# Side-chain swaps in a nanobody directed at a YCII-related domain protein

The target was a YCII-related domain protein from Actinomycetes, possibly a single domain of a longer chain. The binder was a 120-residue nanobody.

Target sequence: MKYLLIMHMDPALWESLAAERQQEVFDGHDTFQEVIRESGEMVVTKALDFPVNTVTVKVRNGAVETAQGPYVPHESFLCGYYVVDVPSKERAVELAALIPDAKLTAVEVREVIHEAGAVV

Starting nanobody: QVQLQESGGGLVQAGGSLRLSCAASGRTDIIGRMAWFRQTPGKEREFVAAINLSSGSTLYADSVKGRLTISRGNAKNTVSLQMNVLKPDDTAVYYCAAALRSPHAGYYYWGQGTQVTVSS

Predicted structure:
């Protein structure tokens, strides 16, 4: 079963961390990636740009409208994710607890119930 | 993608100095932090120093504090490592690494390494 492990980060919280604490987060991600690579559970990871660089697109009355910034502004934002292939939701939760973001903000665990797309 | 190129390695006597440089090319706009790591044969890669490219904040491993200095170089997207009072224990391959400007990612980009050899 595939799960999306969704990292959220508060930019104000992140900027408030001492450099040593920020390094622990980077090191924790390296360690986590090694764990899931060795176990064969890692599918993909993606890092996203800052929310200020988002373009929101709508179509209204046949017209394309664009706006700068996220559709729903809030204090924290999706900053990246992992896709893992695991035997159970319980295992996905165990993995999410190893991600450094779980100690600072949160990691959401959501099942991938359908996938389609790019040629391998 | 980002490409990293180290330079400045070589042979030096104990107590001597070397200055390493690393130049980044490609998608350098996505880099948030650059770092130096080192590795001796048969050991795990060891963190040496990092610098946040936006703030200039630095971090050092305890083993190198006061002897090694990381700084942003004069050229854009360049960092350097000034290495003073070198010891034989500093002998290693030194790698430049880059982390994305997102807190969820570790070091994805690595140079090929440059050899530093400190003779007694």
């Amino acid at each position: 079963m595939k799960y999306l492990l969704i990292m959220h980060m508060d930019p104000a919280l992140w900027e408030s961390l001492a450099a040593e604490r920020q390094q622990e987060v980077f090191d924790g991600h390296d360690t986590f990636q090694e764990v899931i690579r060795e176990s064969g559970e890692m599918v993909v990871t993606k890092a996203l740009d800052f929310p200020v660089n988002t373009v929101t697109v709508k179509v209204r009355n046949g017209a394309v409208e664009t706006a700068q910034g996220p559709y729903v502004p809030h204090e924290s934002f999706l900053c990246g994710y992992y896709v893992v292939d695991v035997p159970s939701k319980e295992r996905a939760v165990e993995l999410a607890a190893l991600i450094p973001d779980a100690k600072l903000t949160a990691v959401e665990v959501r099942e991938v119930i359908h996938e389609a797309g790019a040629v391998v | 993608q980002v490409q990293l190129q180290e330079s400045g390695g070589g042979l030096v006597q104990a107590g001597g100095s070397l200055r390493l440089s690393c130049a980044a090319s490609g998608r350098t706009d996505i880099i948030g932090r650059m770092a130096w790591f080192r590795q001796t044969p048969g050991k795990e890669r060891e963190f040496v120093a990092a610098i946040n490219l936006s703030s200039g904040s630095t971090l050092y491993a305890d083993s190198v504090k006061g002897r090694l200095t990381i700084s942003r170089g004069n050229a854009k997207n360049t960092v350097s490592l000034q290495m003073n009072v070198l010891k034989p224990d500093d002998t290693a391959v030194y790698y430049c690494a880059a982390a994305l400007r997102s807190p969820h990612a570790g070091y994805y980009y690595w140079g090929q390494g440059t050899q530093v050899t400190v003779s007694s």

The site comprised a helical stretch from Trp14 to Gln33, neighbouring strands carrying Met9, Thr45, Ala47 and Cys79, and a loop bearing Asp49 and Phe50. Both chains are numbered sequentially, without an antibody numbering scheme.

The starting nanobody engaged mainly through CDR3, where Arg101 formed a salt bridge with target Asp49, Pro103 rested on Met9 and Trp14, and His104 lay between helix and strands. Binder Arg33, Phe47, Leu59 and Tyr107 surrounded target Gln23. All structures and binding effects were computed, not measured. Each mutant was built on the running best and compared with it.

## A105Y + Y107M

This pair of CDR3 swaps was predicted to destabilize the complex and was discarded. Binder Ala105 had grazed target Phe26 and Ala47, and Tyr107 had hydrogen-bonded to Gln23. The mutant could not be placed reliably on the target. Crowding at 105 or loss of the tyrosine hydroxyl could have been responsible.

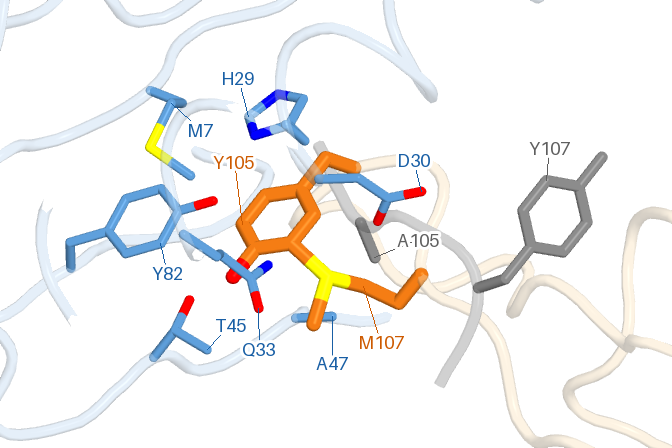
A105Y + Y107M overlaid on the earlier pose near target His29, Asp30, Gln33 and Ala47, with old side chains gray, new ones orange and target residues blue. Each close-up shows one of several predicted models, with close polar atoms joined by dashes; the discussion ignores those that don't recur across predictions.

## L59I + S102K

Together, L59I in CDR2 and S102K in CDR3 were expected to reduce affinity. Leu59 had lain against target Glu20 and Gln23, while Ser102 had hydrogen-bonded to the Cys79 backbone. No dependable binding pose emerged. Lysine may have suited the largely nonpolar surroundings of 102 poorly, although the two swaps were not separated.

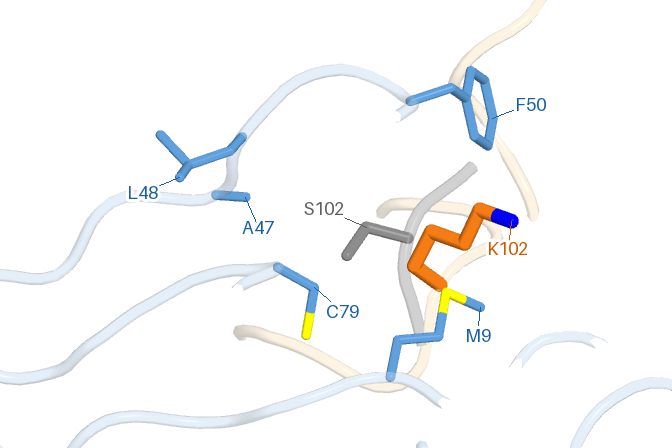
S102K beside target Met9, Phe50 and Cys79.

## S102M + G106S

These two CDR3 swaps were predicted to be beneficial, and the mutant became the running best. Met102 exchanged serine's hydrogen bond for packing against target Met9, Phe50 and Cys79, a good chemical match for a flexible hydrophobic chain. Gly106 had only brushed the helix, whereas Ser106 hydrogen-bonded through its backbone to target Asp30. Binder Arg33 also gained hydrogen bonds to Gln22 and the Ala19 backbone, and Asn52 gained one to Gln22. Either swap, or both, could have produced the improvement.

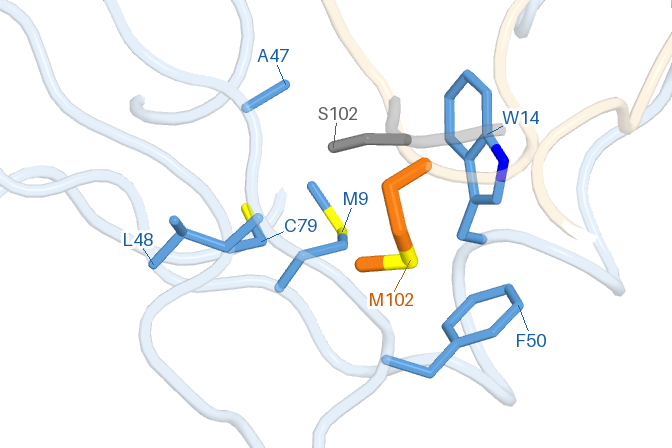
S102M among target Met9, Trp14, Phe50 and Cys79.

## L59F

The CDR2 swap L59F was predicted to be deleterious and was not kept. Leu59 had packed against target Ala19, Glu20 and Gln23, but phenylalanine retained only the last two. A flat, rigid ring probably fitted this part of the helix less closely.

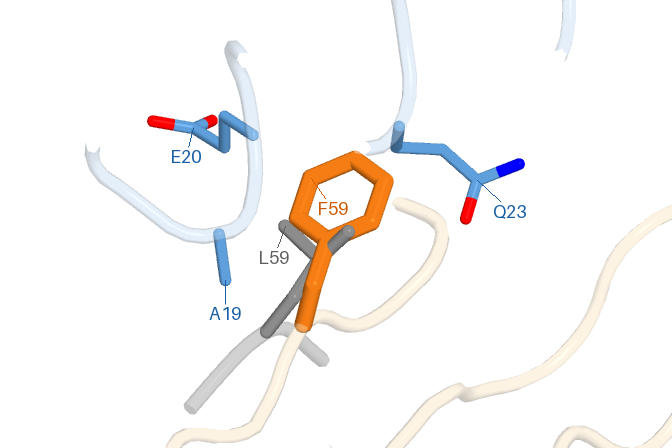
L59F next to target Ala19, Glu20 and Gln23.

## L100F

Reduced affinity was expected for L100F in CDR3. Leu100 had made only marginal contact with target Phe26 and Ala47, and the new ring packed against Ala47. That closer contact did not explain the decline, and leucine was retained.

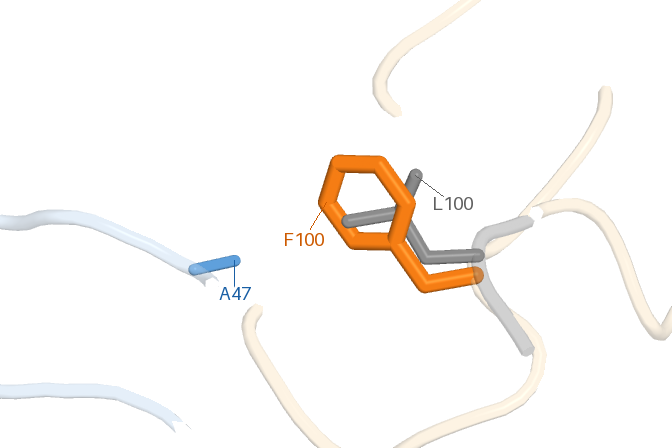
L100F beside target Ala47.

## Y108P

Y108P, near the end of CDR3, was predicted to stabilize the complex and was carried forward. In the running best, Tyr108 only skimmed target Gln33, and proline made no persistent contact at all. Nearby, Ser106 gained a hydrogen bond to target Gln23 and Tyr107 packed against the same residue, while Arg33 lost its bond to Gln22. The benefit was probably indirect, with proline restricting the backbone in a way that presented its neighbours better.

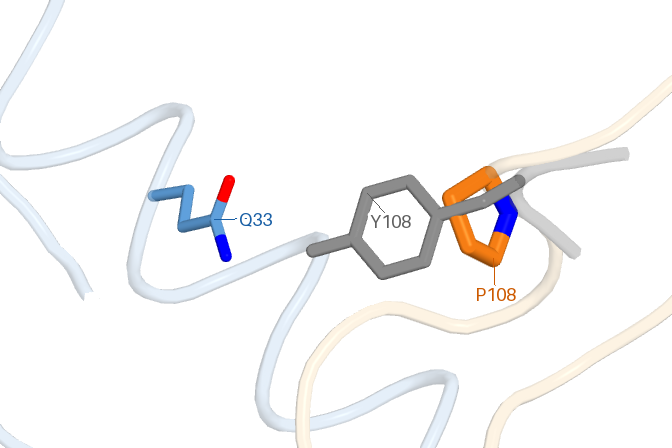
Y108P and target Gln33.

## A105K + S106T

A large loss of affinity was expected from this CDR3 pair, which was set aside. Ala105 had sat loosely against target Phe26, His29, Asp30 and Gln33. Ser106 had packed on Phe26 and hydrogen-bonded to Gln23 and, through its backbone, Asp30. The mutant yielded no trustworthy pose. A long lysine or a branched threonine may have been hard to accommodate so close to the helix.

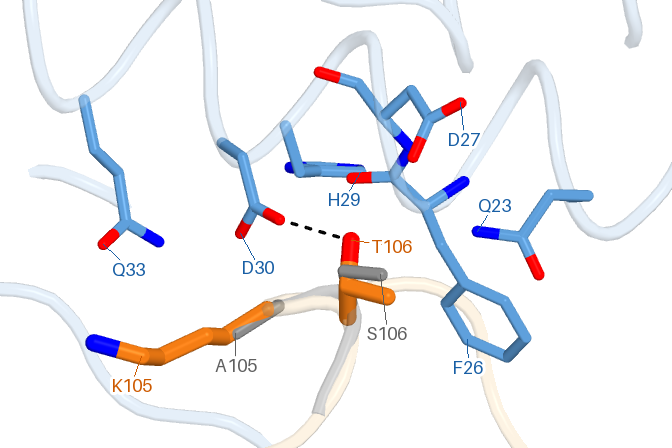
A105K + S106T near target Gln23, Phe26, Asp30 and Gln33.

## R33K + L100I

Combining R33K in CDR1 with L100I in CDR3 was predicted to be strongly deleterious. Lys33 kept arginine's hydrogen bond to target Gln23 and its packing on Phe26, but lost all contact with Ala19. Ile100 remained as peripheral as leucine. The Asn52 bond to Gln22 and the Tyr107 packing on Gln23 also disappeared, despite a restored salt bridge from Arg101 to Asp49. A looser hold on the helix was a plausible cause, though neither swap could be singled out.

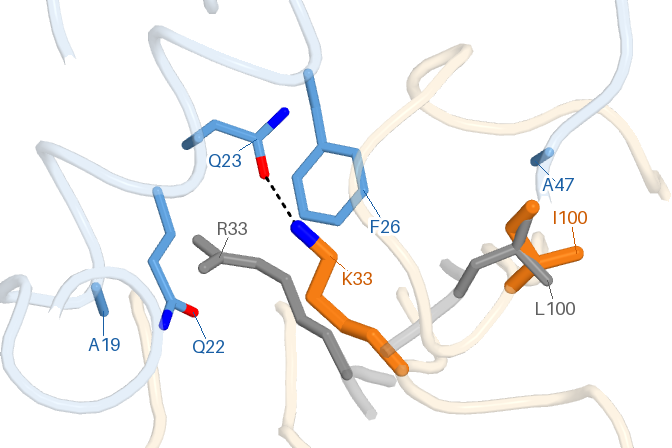
R33K + L100I with target Ala19, Gln23, Phe26 and Ala47.

## Y107L

On its own, Y107L in CDR3 was predicted to destabilize the complex markedly. Tyr107 had both packed against and hydrogen-bonded to target Gln23, whereas the shorter, nonpolar leucine held no lasting contact. Ser106 also lost its bond to Gln23, and Arg33 its packing on Ala19. New links from binder Arg27 to Asp49 and from Ser106 to Asp30 did not compensate. Tyrosine's reach and hydroxyl appeared important here.

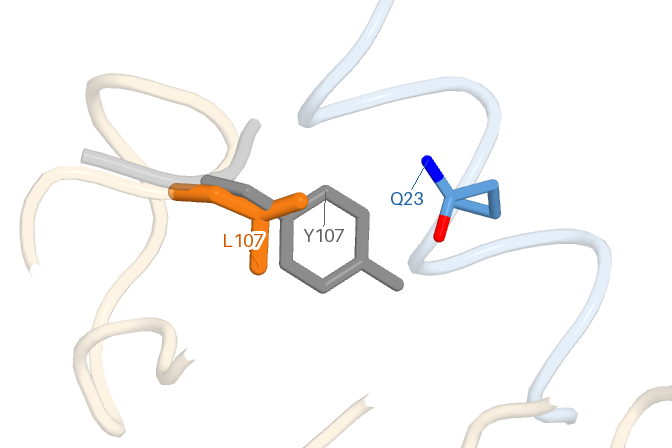
Y107L facing target Gln23.

## H104D

The CDR3 swap H104D was expected to lower affinity. His104 had packed on target Thr45 and Ala47, hydrogen-bonded to Thr45 and formed a backbone hydrogen bond to His29. Aspartate made only glancing contacts, and binder residues 106 and 107 loosened their hold on Gln23. A short, charged side chain probably could not fill the space occupied by the ring.

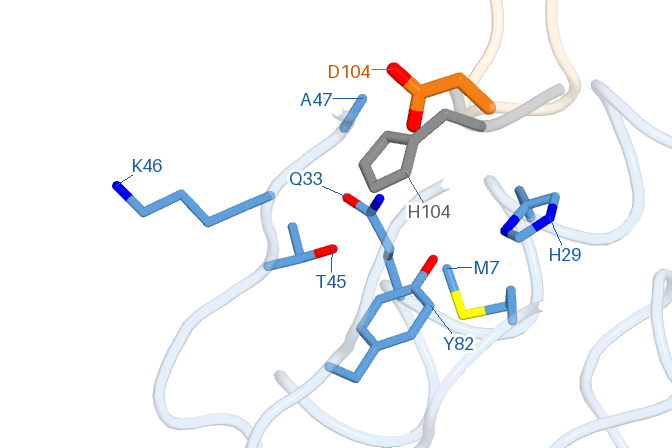
H104D among target His29, Thr45 and Ala47.

## S106H

A destabilized complex was predicted for S106H in CDR3. Histidine itself engaged well, hydrogen-bonding to target Gln23 and Asp30 and packing on Phe26 and Asp30. However, Tyr107 lost both interactions with Gln23, and Arg33 no longer packed on Ala19. The larger side chain seemed to gain contacts at its neighbour's expense, so serine stayed.

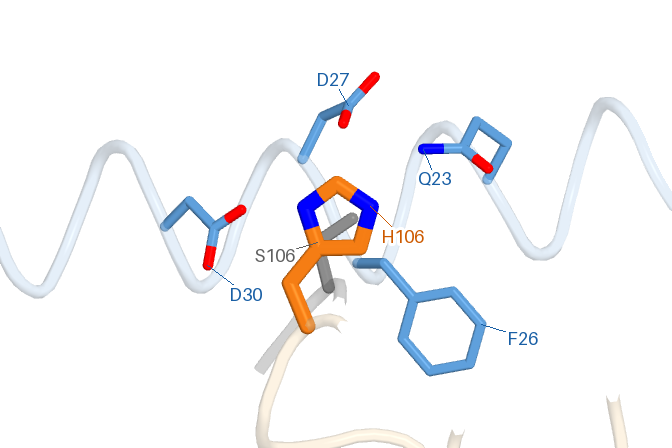
S106H beside target Gln23, Phe26 and Asp30.

## P103Y

Replacing CDR3 Pro103 with tyrosine was predicted to be deleterious. Both residues packed on target Met9 and Trp14, with tyrosine reaching Cys79 instead of Val25. Contacts shifted elsewhere: Arg33 replaced Asn52 as the hydrogen-bond partner of Gln22, and Arg101 lost its backbone bond to Trp14. Proline may have contributed by shaping the loop as well as by packing.

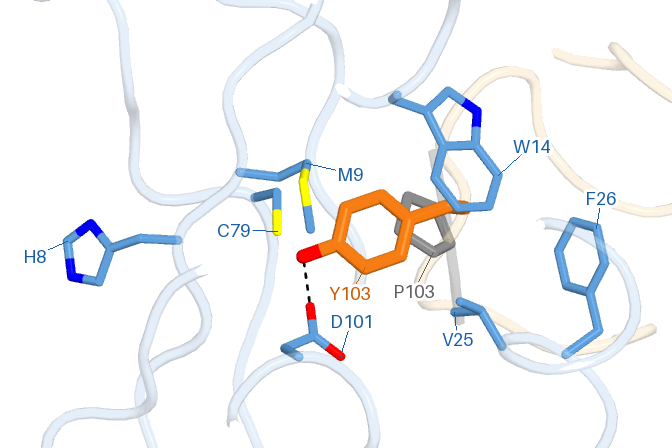
P103Y near target Met9, Trp14, Val25 and Cys79.

## R33M

R33M in CDR1 was expected to enhance affinity, and it became the new running best. Methionine gave up arginine's hydrogen bonds to target Gln23 and the Ala19 backbone, but kept the packing on Ala19 and Phe26 and added Gln22. Nonpolar contact along the helix, without the cost of partly burying a charge, apparently outweighed those bonds. The earlier Lys33 mutant, which kept the charge and lost Ala19, was consistent with this reading.

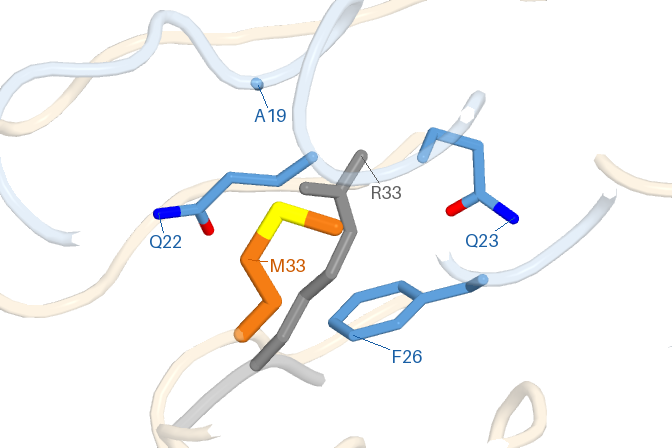
R33M against target Ala19, Gln22, Gln23 and Phe26.

## D29N + M102A

D29N in CDR1 with M102A in CDR3 was predicted to be roughly neutral and was not adopted. Asn29 removed a negative charge close to target Asp49 and formed no stable contact. Ala102 still packed on Phe50 but no longer reached Met9 or Cys79, and Arg101 lost its contact with Phe50. Relief of repulsion may have offset the lost packing, or both effects may have been small.

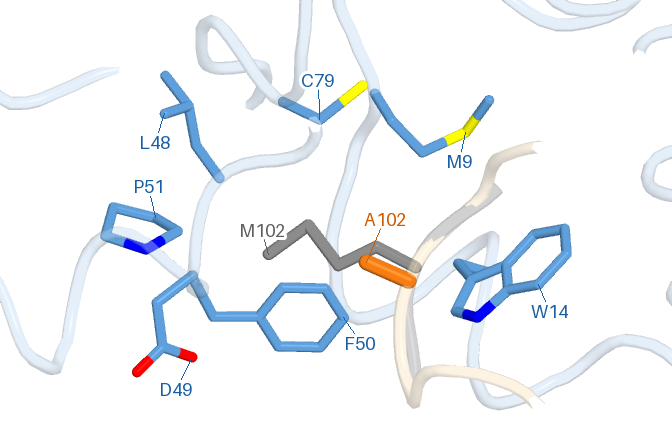
M102A with target Met9, Phe50 and Cys79.

## N52E + R101W

The mutant carrying N52E in CDR2 and R101W in CDR3 was expected to have reduced affinity. Glu52 lost asparagine's hydrogen bond to target Gln22. Trp101 spread across Pro11, Trp14, Glu15 and Phe50, but lacked the backbone bond that Arg101 had made to Trp14. The lost bonds, or added negative charge near an acidic helix, may have outweighed the broader packing.

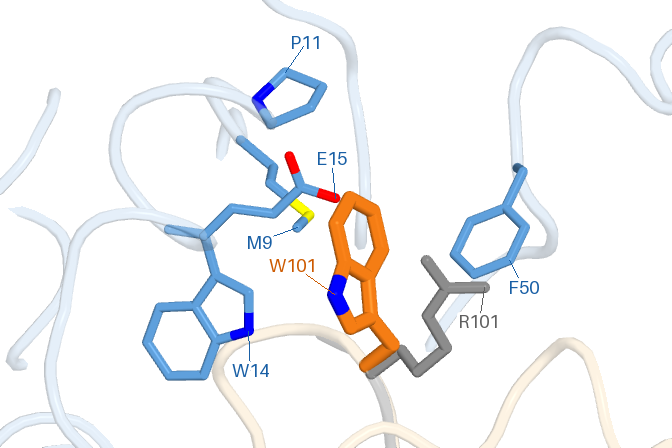
R101W beside target Pro11, Trp14, Glu15 and Phe50.

## P103T + S106I

These CDR3 swaps were predicted to destabilize the complex severely. Thr103 left proline's site on target Met9, Trp14 and Asp101, instead packing on Ala47 and hydrogen-bonding to the Cys79 backbone. Ile106 kept Phe26 but lost every hydrogen bond to Gln23 and Asp30. Contacts also changed at binder positions 101, 102, 104 and 107, suggesting a broad shift of the loop that could not be assigned to either swap.

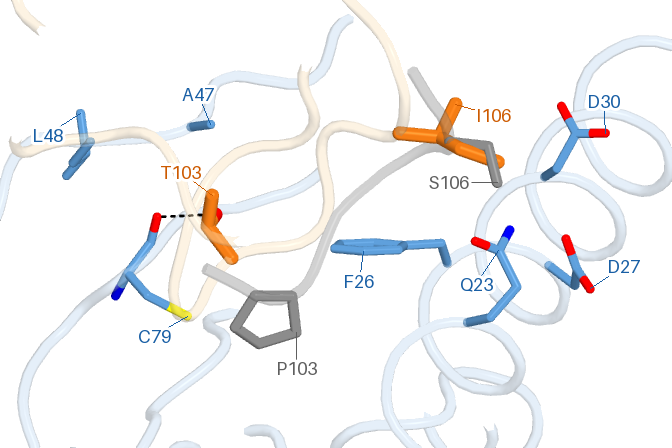
P103T + S106I with target Gln23, Phe26, Asp30, Ala47 and Cys79.

## I30D

I30D in CDR1 was predicted to be deleterious and was rejected. Binder Ile30 had lain in faint contact with target Asp49. The new aspartate packed on Phe50, while Ser106 lost its backbone bond to target Asp30. A carboxylate was probably a poor match for an aromatic ring adjoining an acidic residue.

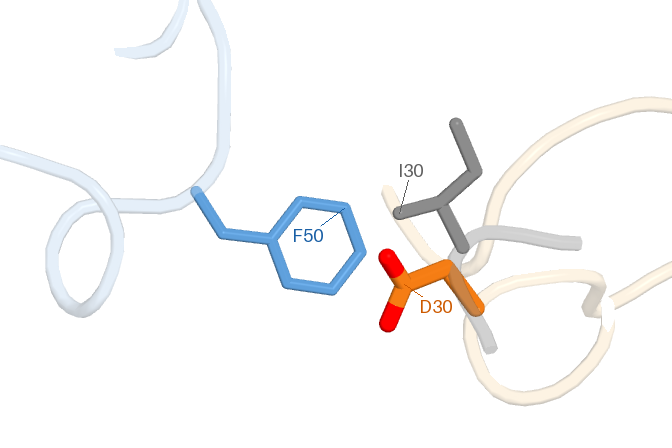
I30D beside target Phe50, with the old binder overlaid on the new pose.

## The final design and what the target favored

The best design overall carried R33M + S102M + G106S + Y108P. It was predicted to form a far more stable complex than the starting nanobody, although its modelled interface was only moderately confident.

Final nanobody: QVQLQESGGGLVQAGGSLRLSCAASGRTDIIGMMAWFRQTPGKEREFVAAINLSSGSTLYADSVKGRLTISRGNAKNTVSLQMNVLKPDDTAVYYCAAALRMPHASYPYWGQGTQVTVSS

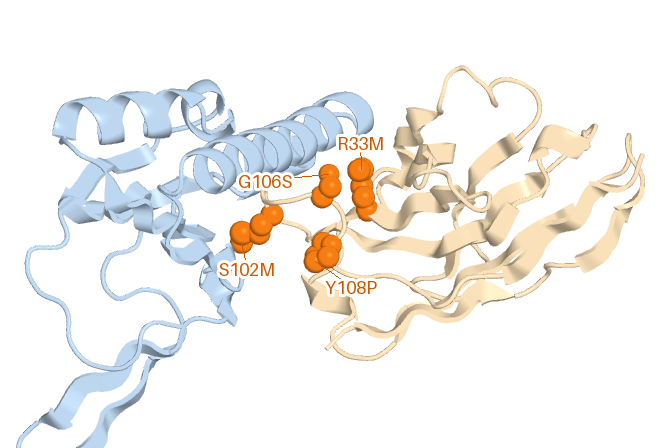
The final complex, with the target pale blue, the binder pale orange and side chains that differ from the start as orange spheres.

Along the target helix, the predictions favored a flexible, uncharged methionine at binder position 33 against Ala19, Gln22 and Phe26, and leucine over phenylalanine at 59. Polar contacts completed this face: Asn52 with Gln22, a small Ser106 with Gln23 and Asp30, and Tyr107 with Gln23. Tyr107 had the clearest support from a single swap.

Toward the strands, the predictions favored Pro103 against target Met9 and Trp14, and the His104 ring against Thr45 and Ala47. Met102 suited the hydrophobic patch of Met9, Phe50 and Cys79, though it was not shown to be essential. Proline at 108 helped without a steady target contact.

The predictions argued against aspartate at binder positions 30 and 104, leucine at 107, and larger rings at 59, 100, 103 and 106. Enlarging 105 and placing lysine at 33 or 102 were also disfavored, but only in combination with other swaps. Extra contacts from one side chain brought no predicted benefit when they came with a weaker hold on Gln23 by its neighbours.